Editing an antibody Fv against a STAS domain protein

The starting design was an antibody Fv modelled against a STAS domain-containing protein from Rhodospirillales. Its heavy chain lay against a helix and the loop preceding it, its light chain met neighbouring strands, and both gripped the target's C-terminal tail. None of these binders was made or assayed, and all structures and binding effects are computed.

Target sequence: MEIKDNNGRLEVELPGIVDLIAAGELRDLMLDALAKDSAADLILRGQAVDRICTAAIQVILAGVPAFRTAARRLEIEDATHMLEASFRQLGLGEDFDNFLVIA

Starting design: VH: QVQLVQSGAEVKKPGASVKVSCKASGYKFEDSKIHWVRQAPGQGLEWIGKIYVYDGKTHFNQKFEDRATLTVDRSTSTVYMELSSLRSEDTAVYYCAKGESPRDFYWGQGTTVTVSS VL: DIQMTQSPSSLSASVGDRVTITCRTSGNIDWRLAWYQQKPGKAPKLLIYNANRLADAVPSRFSGSGSGTDYTLTISSLQPEDFATYYCQHNGGKTWTFGGGTKVEIK

Folding the sequences together gives this model.
């Protein structure tokens, strides 16, 4: 995973399998994004996701207050039904709805 | 190229039902949500409801809960909106739409439904 | 559910004018607000998302601002192609809510 700057938006493409190793990488990328002298939002691109572990969901949720404190947004775009269902199965459906830009 | 192509115009009598189709192409249909929005002549936009393509789950504007039905046929990549017990105030253009991101936001061409005696 | 009150319902303006349209919400929507442009006989077009983020290929004369319950669309210098109806929209996650619209007419 890596951060791409796309027209003033920071984007990370989530892999098909978001496991414990990917969760750690994601956490590090989010900390790097927050350390930049930037007002840019961080966008997690979810179109490839087939499976996501609980630790990765916890990393994503922990990012919300951090980005909010920086007056920035943490968003999820193009989420697969599997990504959405993983949040809902944990009782986090309302939290997932708060990541959607348009949906 | 993403497209949402809707069925043609309908003329109905009060008390009848109408079923409008929305055929999707050019993207991974099963991960999308399809919204339905209508607009009466000279009036604003009114959200009717949405359907999750994967499992057929729906959410509705409370105003339409008792009269609207949304269904999906994955084999034809088509979503259907049915509105029953039609009244003259249901005369409108009906749109389907998807929006999974600001760059993936599309509307159908609209379907005119006219309800008159 | 969140109620959306859009004002004015219509306005008349000249090319080059600065135009401001407001949208008030019945509760805090945490910047979950979009602005759409619609021309007669056409589907709406997304202009602004998340209150102040410009959609792709939208001219920079369009801007969005606001937070909490008060949101604003501004057109800094109105162009001939900007005469249209504008709608605010809240994305509540499960539901969409539209404002009543603002028709921008040539003076």
């Amino acid at each position: 995973m890596e951060i791409k700057d796309n027209n003033g938006r920071l984007e990370v493409e989530l892999p098909g399998i978001v496991d414990l190793i990917a969760a750690g990488e994601l956490r590090d990328l989010m900390l790097d994004a927050l350390a930049k002298d930037s007002a840019a939002d961080l966008i997690l691109r979810g179109q490839a996701v087939d499976r996501i572990c609980t630790a990765a969901i916890q990393v994503i949720l922990a990012g919300v207050p951090a980005f909010r404190t920086a007056a920035r947004r943490l968003e999820i775009e193009d989420a697969t039904h599997m990504l959405e269902a993983s949040f809902r199965q944990l009782g986090l459906g309302e939290d997932f709805d708060n990541f959607l830009v348009i949906a | 190229q993403v497209q949402l192509v809707q069925s043609g115009a309908e003329v109905k009598k009060p008390g009848a039902s109408v079923k409008v189709s929305c055929k999707a192409s050019g993207y991974k249909f099963e991960d999308s949500k399809i919204h339905w929005v209508r607009q009466a002549p000279g009036q604003g936009l009114e959200w009717i409801g949405k359907i999750y393509v994967y499992d057929g789950k729906t959410h509705f504007n409370q105003k339409f809960e008792d009269r609207a039905t949304l269904t999906v046929d994955r084999s034809t990549s088509t979503v259907y909106m049915e509105l029953s017990s039609l009244r003259s105030e249901d005369t409108a253009v009906y749109y389907c739409a998807k929006g999974e991101s600001p760059r993936d936001f599309y509307w159908g061409q609209g379907t005119t439904v006219t309800v008159s005696s | 559910d969140i109620q959306m009150t859009q004002s004015p319902s219509s306005l008349s303006a000249s090319v080059g004018d600065r135009v401001t349209i407001t949208c008030r919400t019945s509760g805090n929507i945490d910047w979950r607000l979009a602005w759409y442009q619609q021309k007669p006989g056409k589907a709406p077009k997304l202009l602004i998302y998340n209150a102040n983020r410009l959609a792709d290929a939208v001219p920079s004369r369009f801007s969005g601002s606001g937070s909490g319950t008060d949101y604003t669309l501004t057109i800094s210098s109105l162009q001939p192609e900007d005469f249209a109806t504008y709608y605010c929209q809240h994305n509540g996650g499960k539901t969409w809510t539209f404002g009543g619209g603002t028709k921008v007419e040539i003076k």

Numbering runs sequentially along each chain rather than by an antibody scheme. Each variant was built on the baseline, the best design up to that point, and compared with it.

The first edit was heavy-chain glutamate 100 to lysine, in CDR-H3, where the glutamate shared a backbone hydrogen bond with target Asp78. Predicted binding was far weaker, and the variant could not be placed reliably. Lysine has the same backbone groups, so that bond does not explain the loss; the charge reversal may have unsettled the loop.

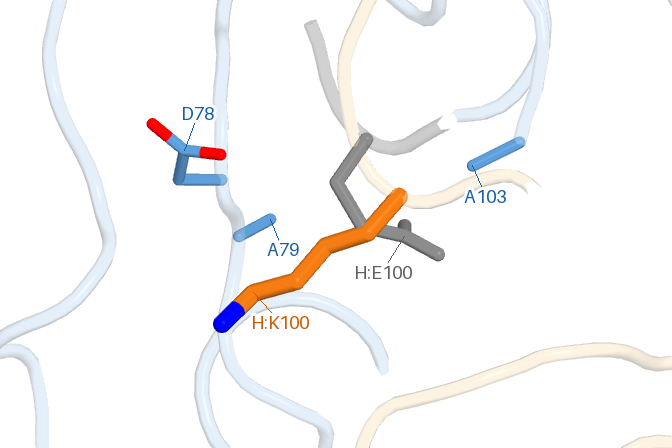
Heavy-chain glutamate 100 to lysine, with the old side chain gray, the new one orange and target Asp78, Ala79 and Ala103 blue. These views use one predicted model apiece and draw its polar contacts as dashes; only those that persist from model to model count as bonds in the text.

Heavy-chain tyrosine 52 to arginine replaced a CDR-H2 ring that rested on target Glu84. Predicted affinity rose, and this became the baseline. The arginine formed a salt bridge with Glu84, which probably outweighed lying against the like charge of target Arg88. Heavy-chain Glu30 and Tyr54 also gained contacts along this helix.

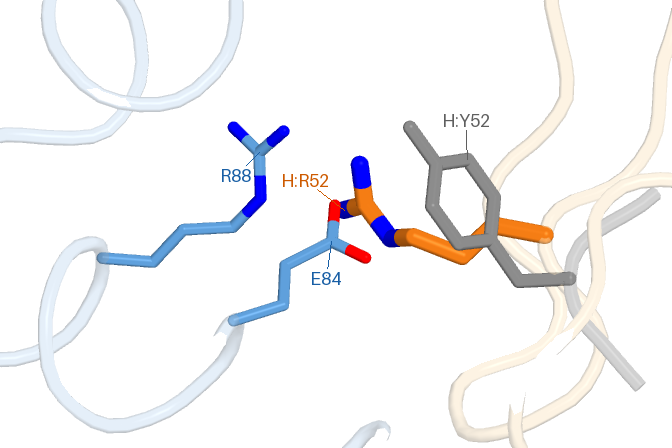
Heavy-chain tyrosine 52 to arginine, with target Glu84 and Arg88.

Heavy-chain serine 101 to threonine altered a residue that touched target Glu77 and hydrogen-bonded to Asp78. The edit was predicted to weaken binding greatly, and no dependable pose emerged. Threonine keeps the hydroxyl, so its extra methyl may have fitted poorly in the loop as it then stood.

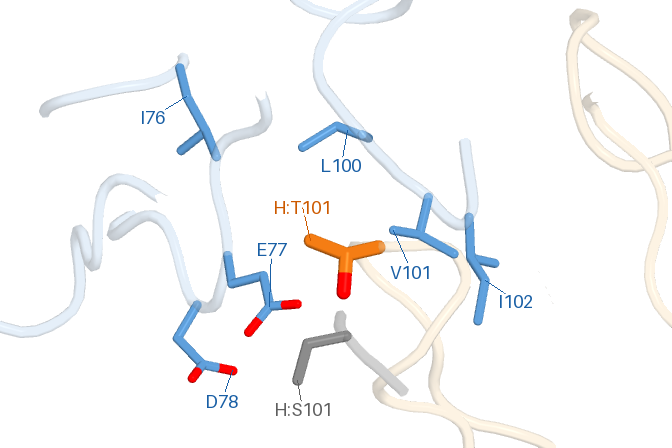
Heavy-chain serine 101 to threonine, overlaid on the baseline pose near target Glu77 and Asp78.

Heavy-chain aspartate 31 to serine changed a CDR-H1 residue that lay against target Thr80 and hydrogen-bonded to both the backbone and side chain of His81. Predicted affinity fell sharply, leaving the pose uncertain. A shorter, neutral serine probably could not supply the same bonds.

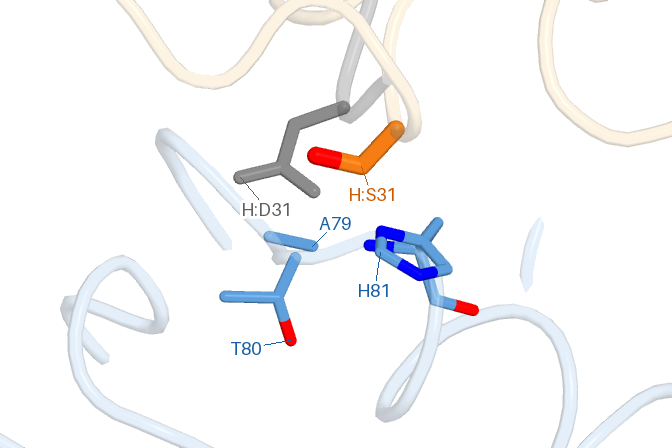
Heavy-chain aspartate 31 to serine, overlaid on the baseline pose beside target Ala79, Thr80 and His81.

Light-chain tryptophan 96 to valine shrank a CDR-L3 residue that only grazed target Ile102. Predicted binding was weaker. Valine made no lasting target contact, but so little had been lost that the contacts offer no clear explanation.

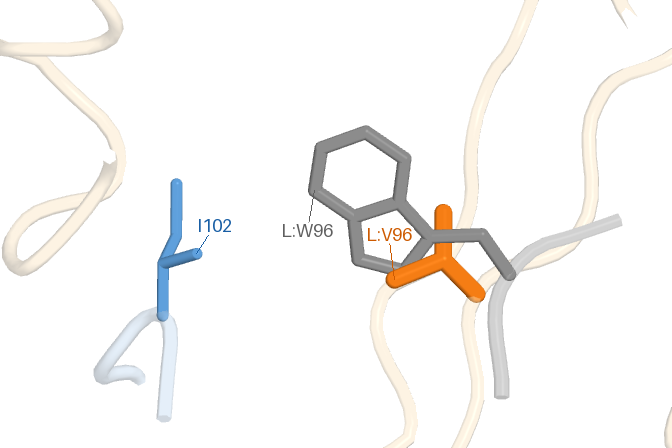
Light-chain tryptophan 96 to valine, with target Ile102.

The next variant combined heavy-chain proline 102 to arginine with light-chain glycine 93 to proline. The original proline sat against target Val101, and the glycine brushed Ala103. Together the edits were predicted to strengthen binding, and both were carried forward. The arginine made a salt bridge with target Glu77, though close to Arg9, while the new proline met target Asp97 and may have stiffened CDR-L3. Their contributions could not be separated.

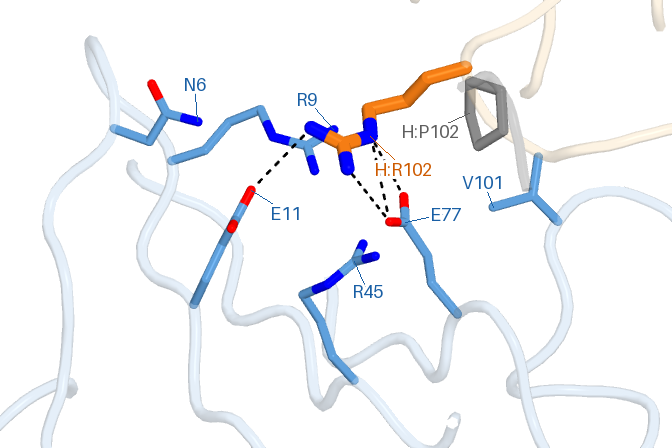
Heavy-chain proline 102 to arginine, with target residues including Arg9, Glu77 and Val101.

Heavy-chain tyrosine 54 to tryptophan enlarged a ring lying across target His81, Glu84 and Ala85. Predicted affinity fell. Tryptophan kept only His81, and light-chain contacts with target Leu100 and Val101 were lost, suggesting that the larger ring sat less well on the helix.

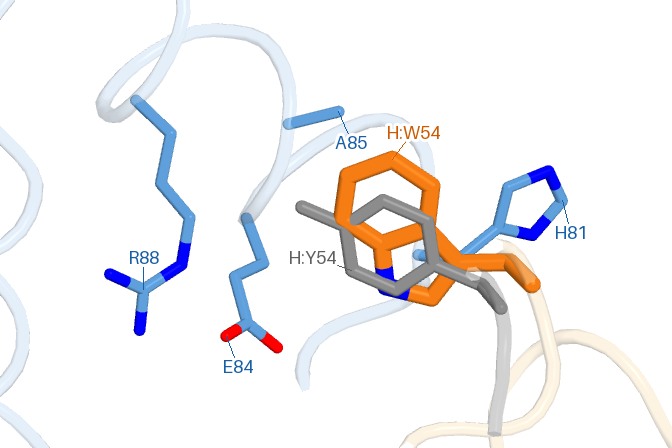
Heavy-chain tyrosine 54 to tryptophan, with target His81, Glu84, Ala85 and Arg88.

Heavy-chain serine 101 to threonine was then tried on the newer baseline, where the serine touched target Glu77. Predicted binding was essentially unchanged, and the baseline stayed. Threonine kept that contact. The neighbouring proline had since become arginine, which may have let the loop accommodate the methyl group.

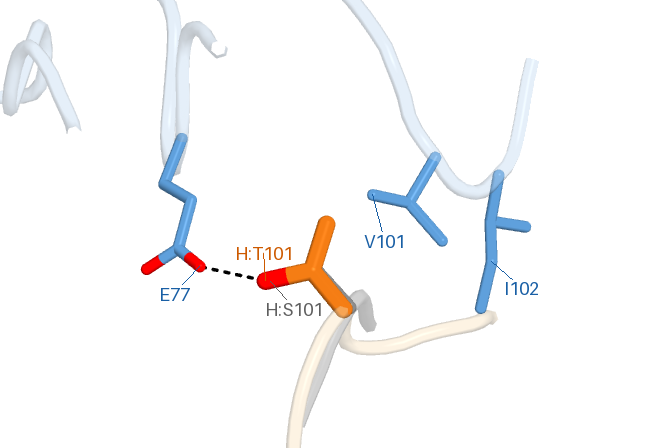
Heavy-chain serine 101 to threonine, with target Glu77, Val101 and Ile102.

Heavy-chain tyrosine 54 to tryptophan and serine 101 to threonine were next combined, altering the contacts with target His81, Glu84 and Ala85 and with Glu77, respectively. The pair was predicted to weaken binding. Tryptophan reached His81 and Ala85 but again missed Glu84, and threonine merely skimmed Asp78. Given the single edits, tryptophan was the likelier cause.

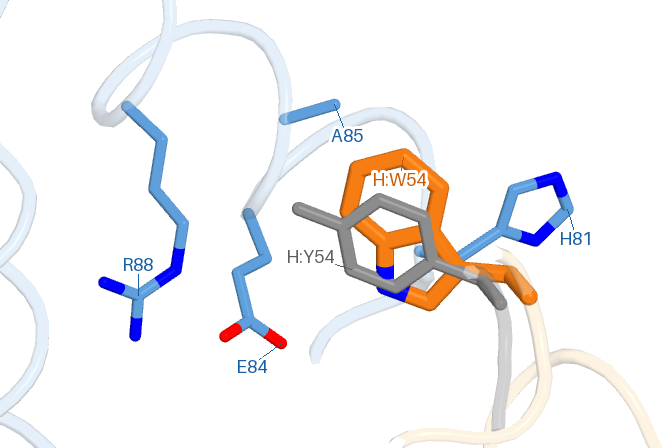
Heavy-chain tyrosine 54 to tryptophan, with target His81, Glu84, Ala85 and Arg88.

Light-chain arginine 32 to leucine replaced a CDR-L1 residue that in this baseline hydrogen-bonded to the backbone of target Asp97 and Leu100. Predicted binding was weaker. Leucine held no stable contact, probably because it lacks both the reach and the donor groups to engage backbone carbonyls.

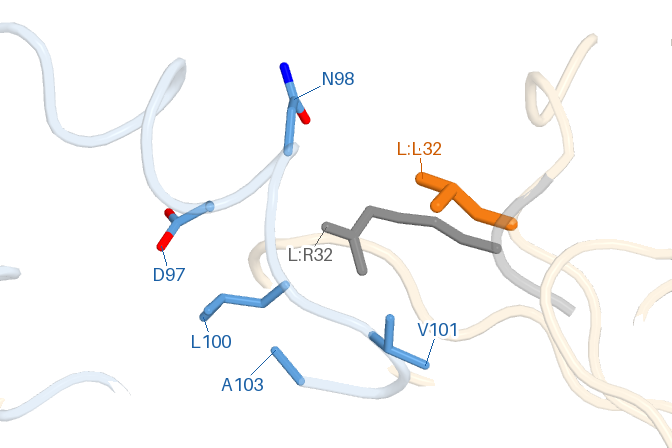
Light-chain arginine 32 to leucine, with target Asp97, Asn98, Leu100, Val101 and Ala103.

Light-chain tryptophan 96 to leucine returned to the residue that grazed target Ile102. Predicted affinity rose, giving a new baseline. Like valine, leucine had no lasting target contact. Elsewhere, heavy-chain Lys33 and Arg103 gained contacts with target Ala103 and Val101, and light-chain Arg53 bonded to the backbone of Ala71, while some strand contacts lapsed. Position 96 usually lies between the antibody chains, so leucine may have filled that space better than the bulkier tryptophan or smaller valine.

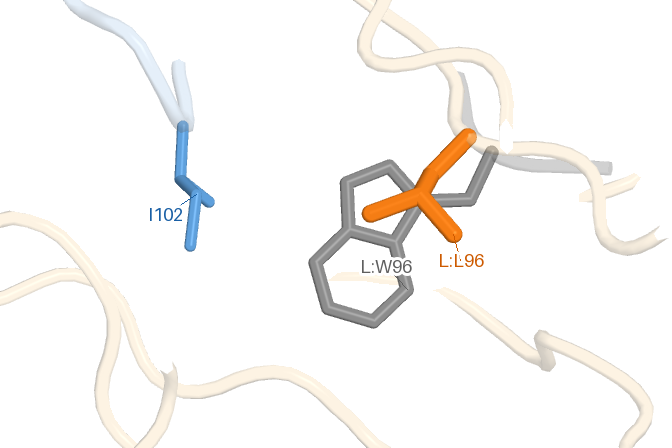
Light-chain tryptophan 96 to leucine, with target Ile102.

Heavy-chain arginine 102 to methionine was paired with light-chain arginine 53 to isoleucine. The former arginine now lay near target Arg9; the latter, in CDR-L2, had a salt bridge with Asp41 and the bond to Ala71. Predicted binding was much weaker, with no trustworthy pose. Isoleucine can make neither polar interaction, a plausible cause, although neither edit was tried alone.

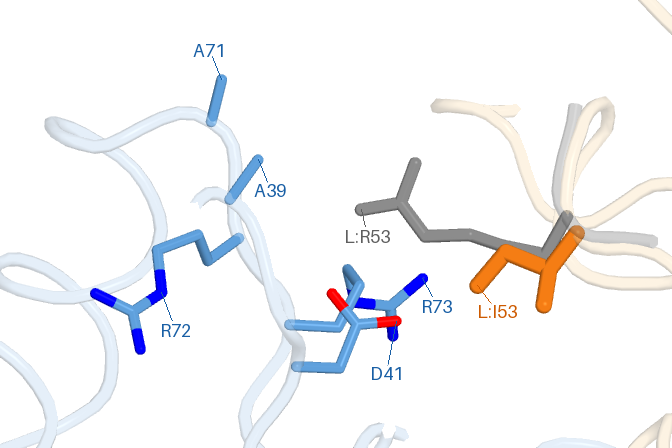
Light-chain arginine 53 to isoleucine, overlaid on the baseline pose near target Asp41, Ala71 and Arg73.

Light-chain arginine 32 to tryptophan changed a side chain that now bonded to the backbone of target Leu100 and Val101, close to Arg73. Predicted affinity fell steeply. Tryptophan settled against target Phe99 instead, and heavy-chain Lys33 and Lys50 let go of Ala103. As with leucine, a hydrophobic side chain apparently could not replace arginine's hold on the tail.

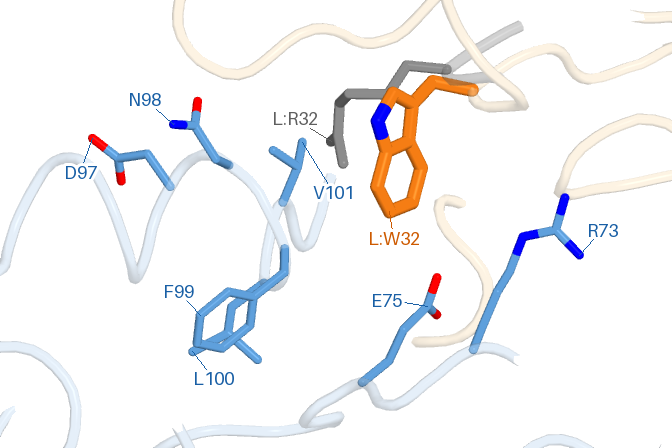
Light-chain arginine 32 to tryptophan, with target residues including Arg73, Phe99, Leu100 and Val101.

Heavy-chain aspartate 31 to glutamate and aspartate 104 to glutamate lengthened two acids, one engaging target Thr80 and His81, the other scarcely reaching Ile102. They were predicted to weaken binding severely. Glu31 kept the His81 bonds, and Glu104 made no steady contact. However, heavy-chain Glu30 left His81, Lys33 lost a salt bridge with target Glu84, and Lys50 lost its bond to Ala103. The added length may have displaced neighbours, but either edit could have been responsible.

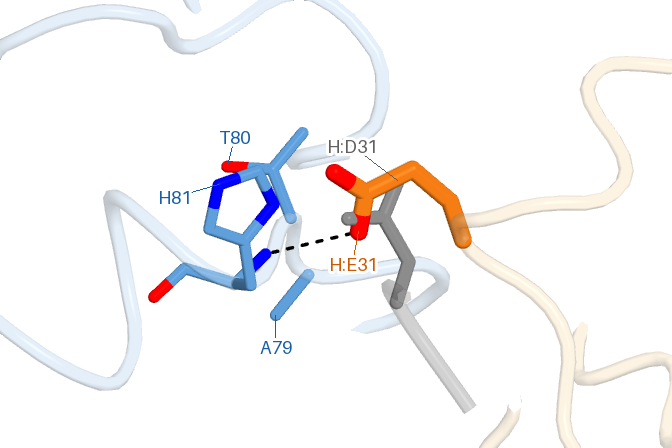
Heavy-chain aspartate 31 to glutamate, with target Ala79, Thr80 and His81.

Heavy-chain histidine 35 to phenylalanine came with light-chain proline 93 to alanine. The histidine lightly touched target Ile102 and Ala103, and the proline Asp97, Asn98 and Ala103. Predicted affinity fell. Phenylalanine pressed against Ile102 and alanine against Asp97, while light-chain Arg53 lost its bond to Ala71. These shifts do not clearly explain the outcome or single out either edit.

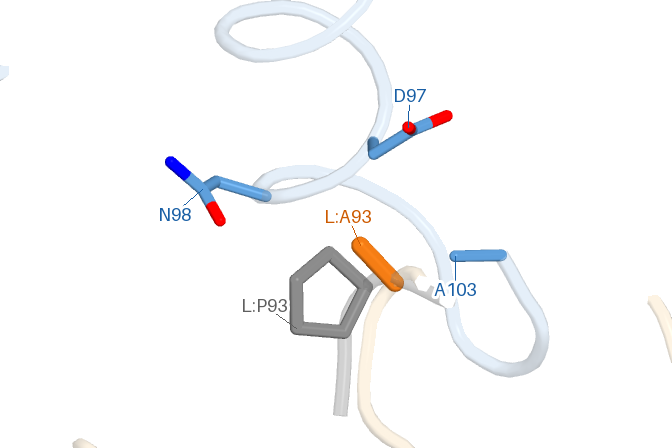
Light-chain proline 93 to alanine, with target Asp97, Asn98 and Ala103.

Light-chain tyrosine 49 to phenylalanine removed the hydroxyl from a framework ring resting on target Val101. Predicted binding held about level, and the edit was not kept. Phenylalanine made the same contact, suggesting that the hydroxyl added little.

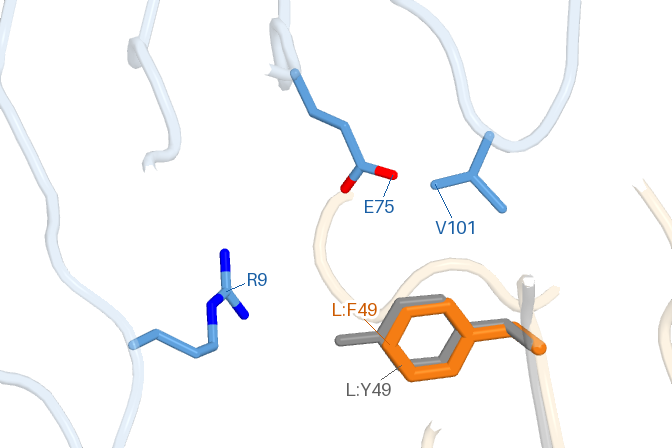
Light-chain tyrosine 49 to phenylalanine, with target Arg9, Glu75 and Val101.

Heavy-chain aspartate 31 to serine and arginine 52 to asparagine replaced the hydrogen-bond partner of target His81 and a salt-bridge partner of Glu84. Predicted binding was far weaker, and no reliable pose was found. Both charged holds on the helix were probably lost. The serine edit alone had cost much earlier, so asparagine's share is unknown.

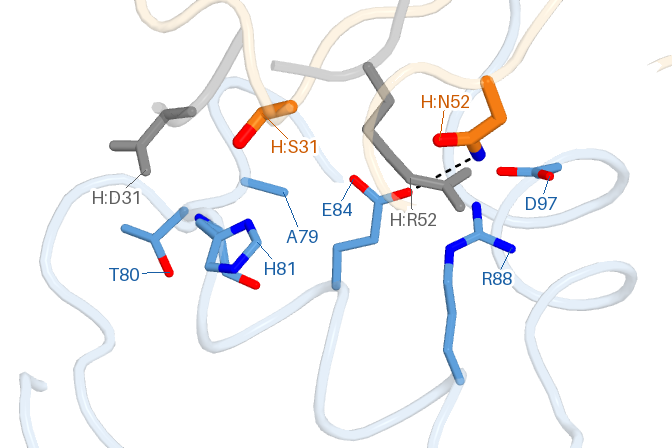
Heavy-chain aspartate 31 to serine and arginine 52 to asparagine, overlaid on the baseline pose near target His81, Glu84 and Arg88.

Light-chain arginine 53 to tyrosine exchanged the residue that held target Asp41 and the Ala71 backbone. Predicted affinity dropped heavily. Tyrosine lay against target Arg9, Ile43 and Arg73 and hydrogen-bonded to Asp41 and Arg73, but the salt bridge was gone. Heavy-chain Arg103 also lost contact with Arg9 and Val101, and light-chain Asn50 with Glu75. The new contacts seemingly came at the price of a shifted interface.

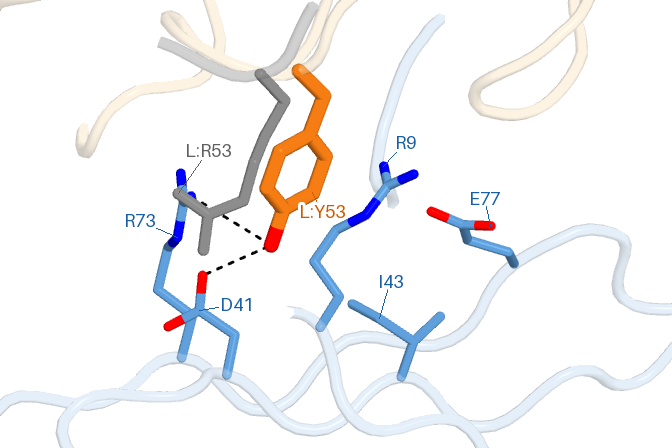
Light-chain arginine 53 to tyrosine, with the baseline overlaid on the variant's pose near target Arg9, Asp41, Ile43 and Arg73.

The best design overall carried heavy-chain tyrosine 52 to arginine and proline 102 to arginine, with light-chain glycine 93 to proline and tryptophan 96 to leucine. Its interface was modelled with confidence, and its predicted binding was far stronger than that of the start.

Final design: VH: QVQLVQSGAEVKKPGASVKVSCKASGYKFEDSKIHWVRQAPGQGLEWIGKIRVYDGKTHFNQKFEDRATLTVDRSTSTVYMELSSLRSEDTAVYYCAKGESRRDFYWGQGTTVTVSS VL: DIQMTQSPSSLSASVGDRVTITCRTSGNIDWRLAWYQQKPGKAPKLLIYNANRLADAVPSRFSGSGSGTDYTLTISSLQPEDFATYYCQHNGPKTLTFGGGTKVEIK

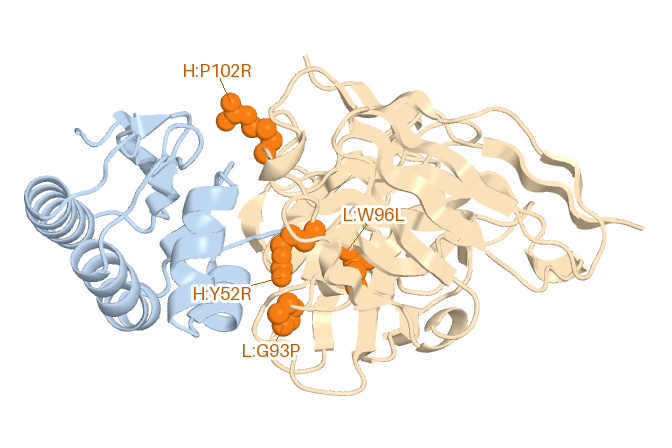
The final complex, with the target pale blue, the binder pale orange and side chains differing from the start as orange spheres.

On the target's helix, the predictions favored heavy-chain aspartate at 31 for His81, arginine at 52 for Glu84, and tyrosine rather than tryptophan at 54. In CDR-H3 they favored glutamate over lysine at 100, with serine the safer choice at 101. Heavy-chain Arg102 and light-chain Pro93 were supported as a pair, though in the final model heavy-chain Arg103 held the salt bridge to target Glu77.

In the light chain, the predictions favored arginine at 32 for the backbone of the target's tail, arginine at 53 for target Asp41, either tyrosine or phenylalanine at 49 against target Val101, and leucine at 96. Above all, they argued against trading well-placed charged side chains for shorter neutral or hydrophobic ones, even when the replacement touched more of the target.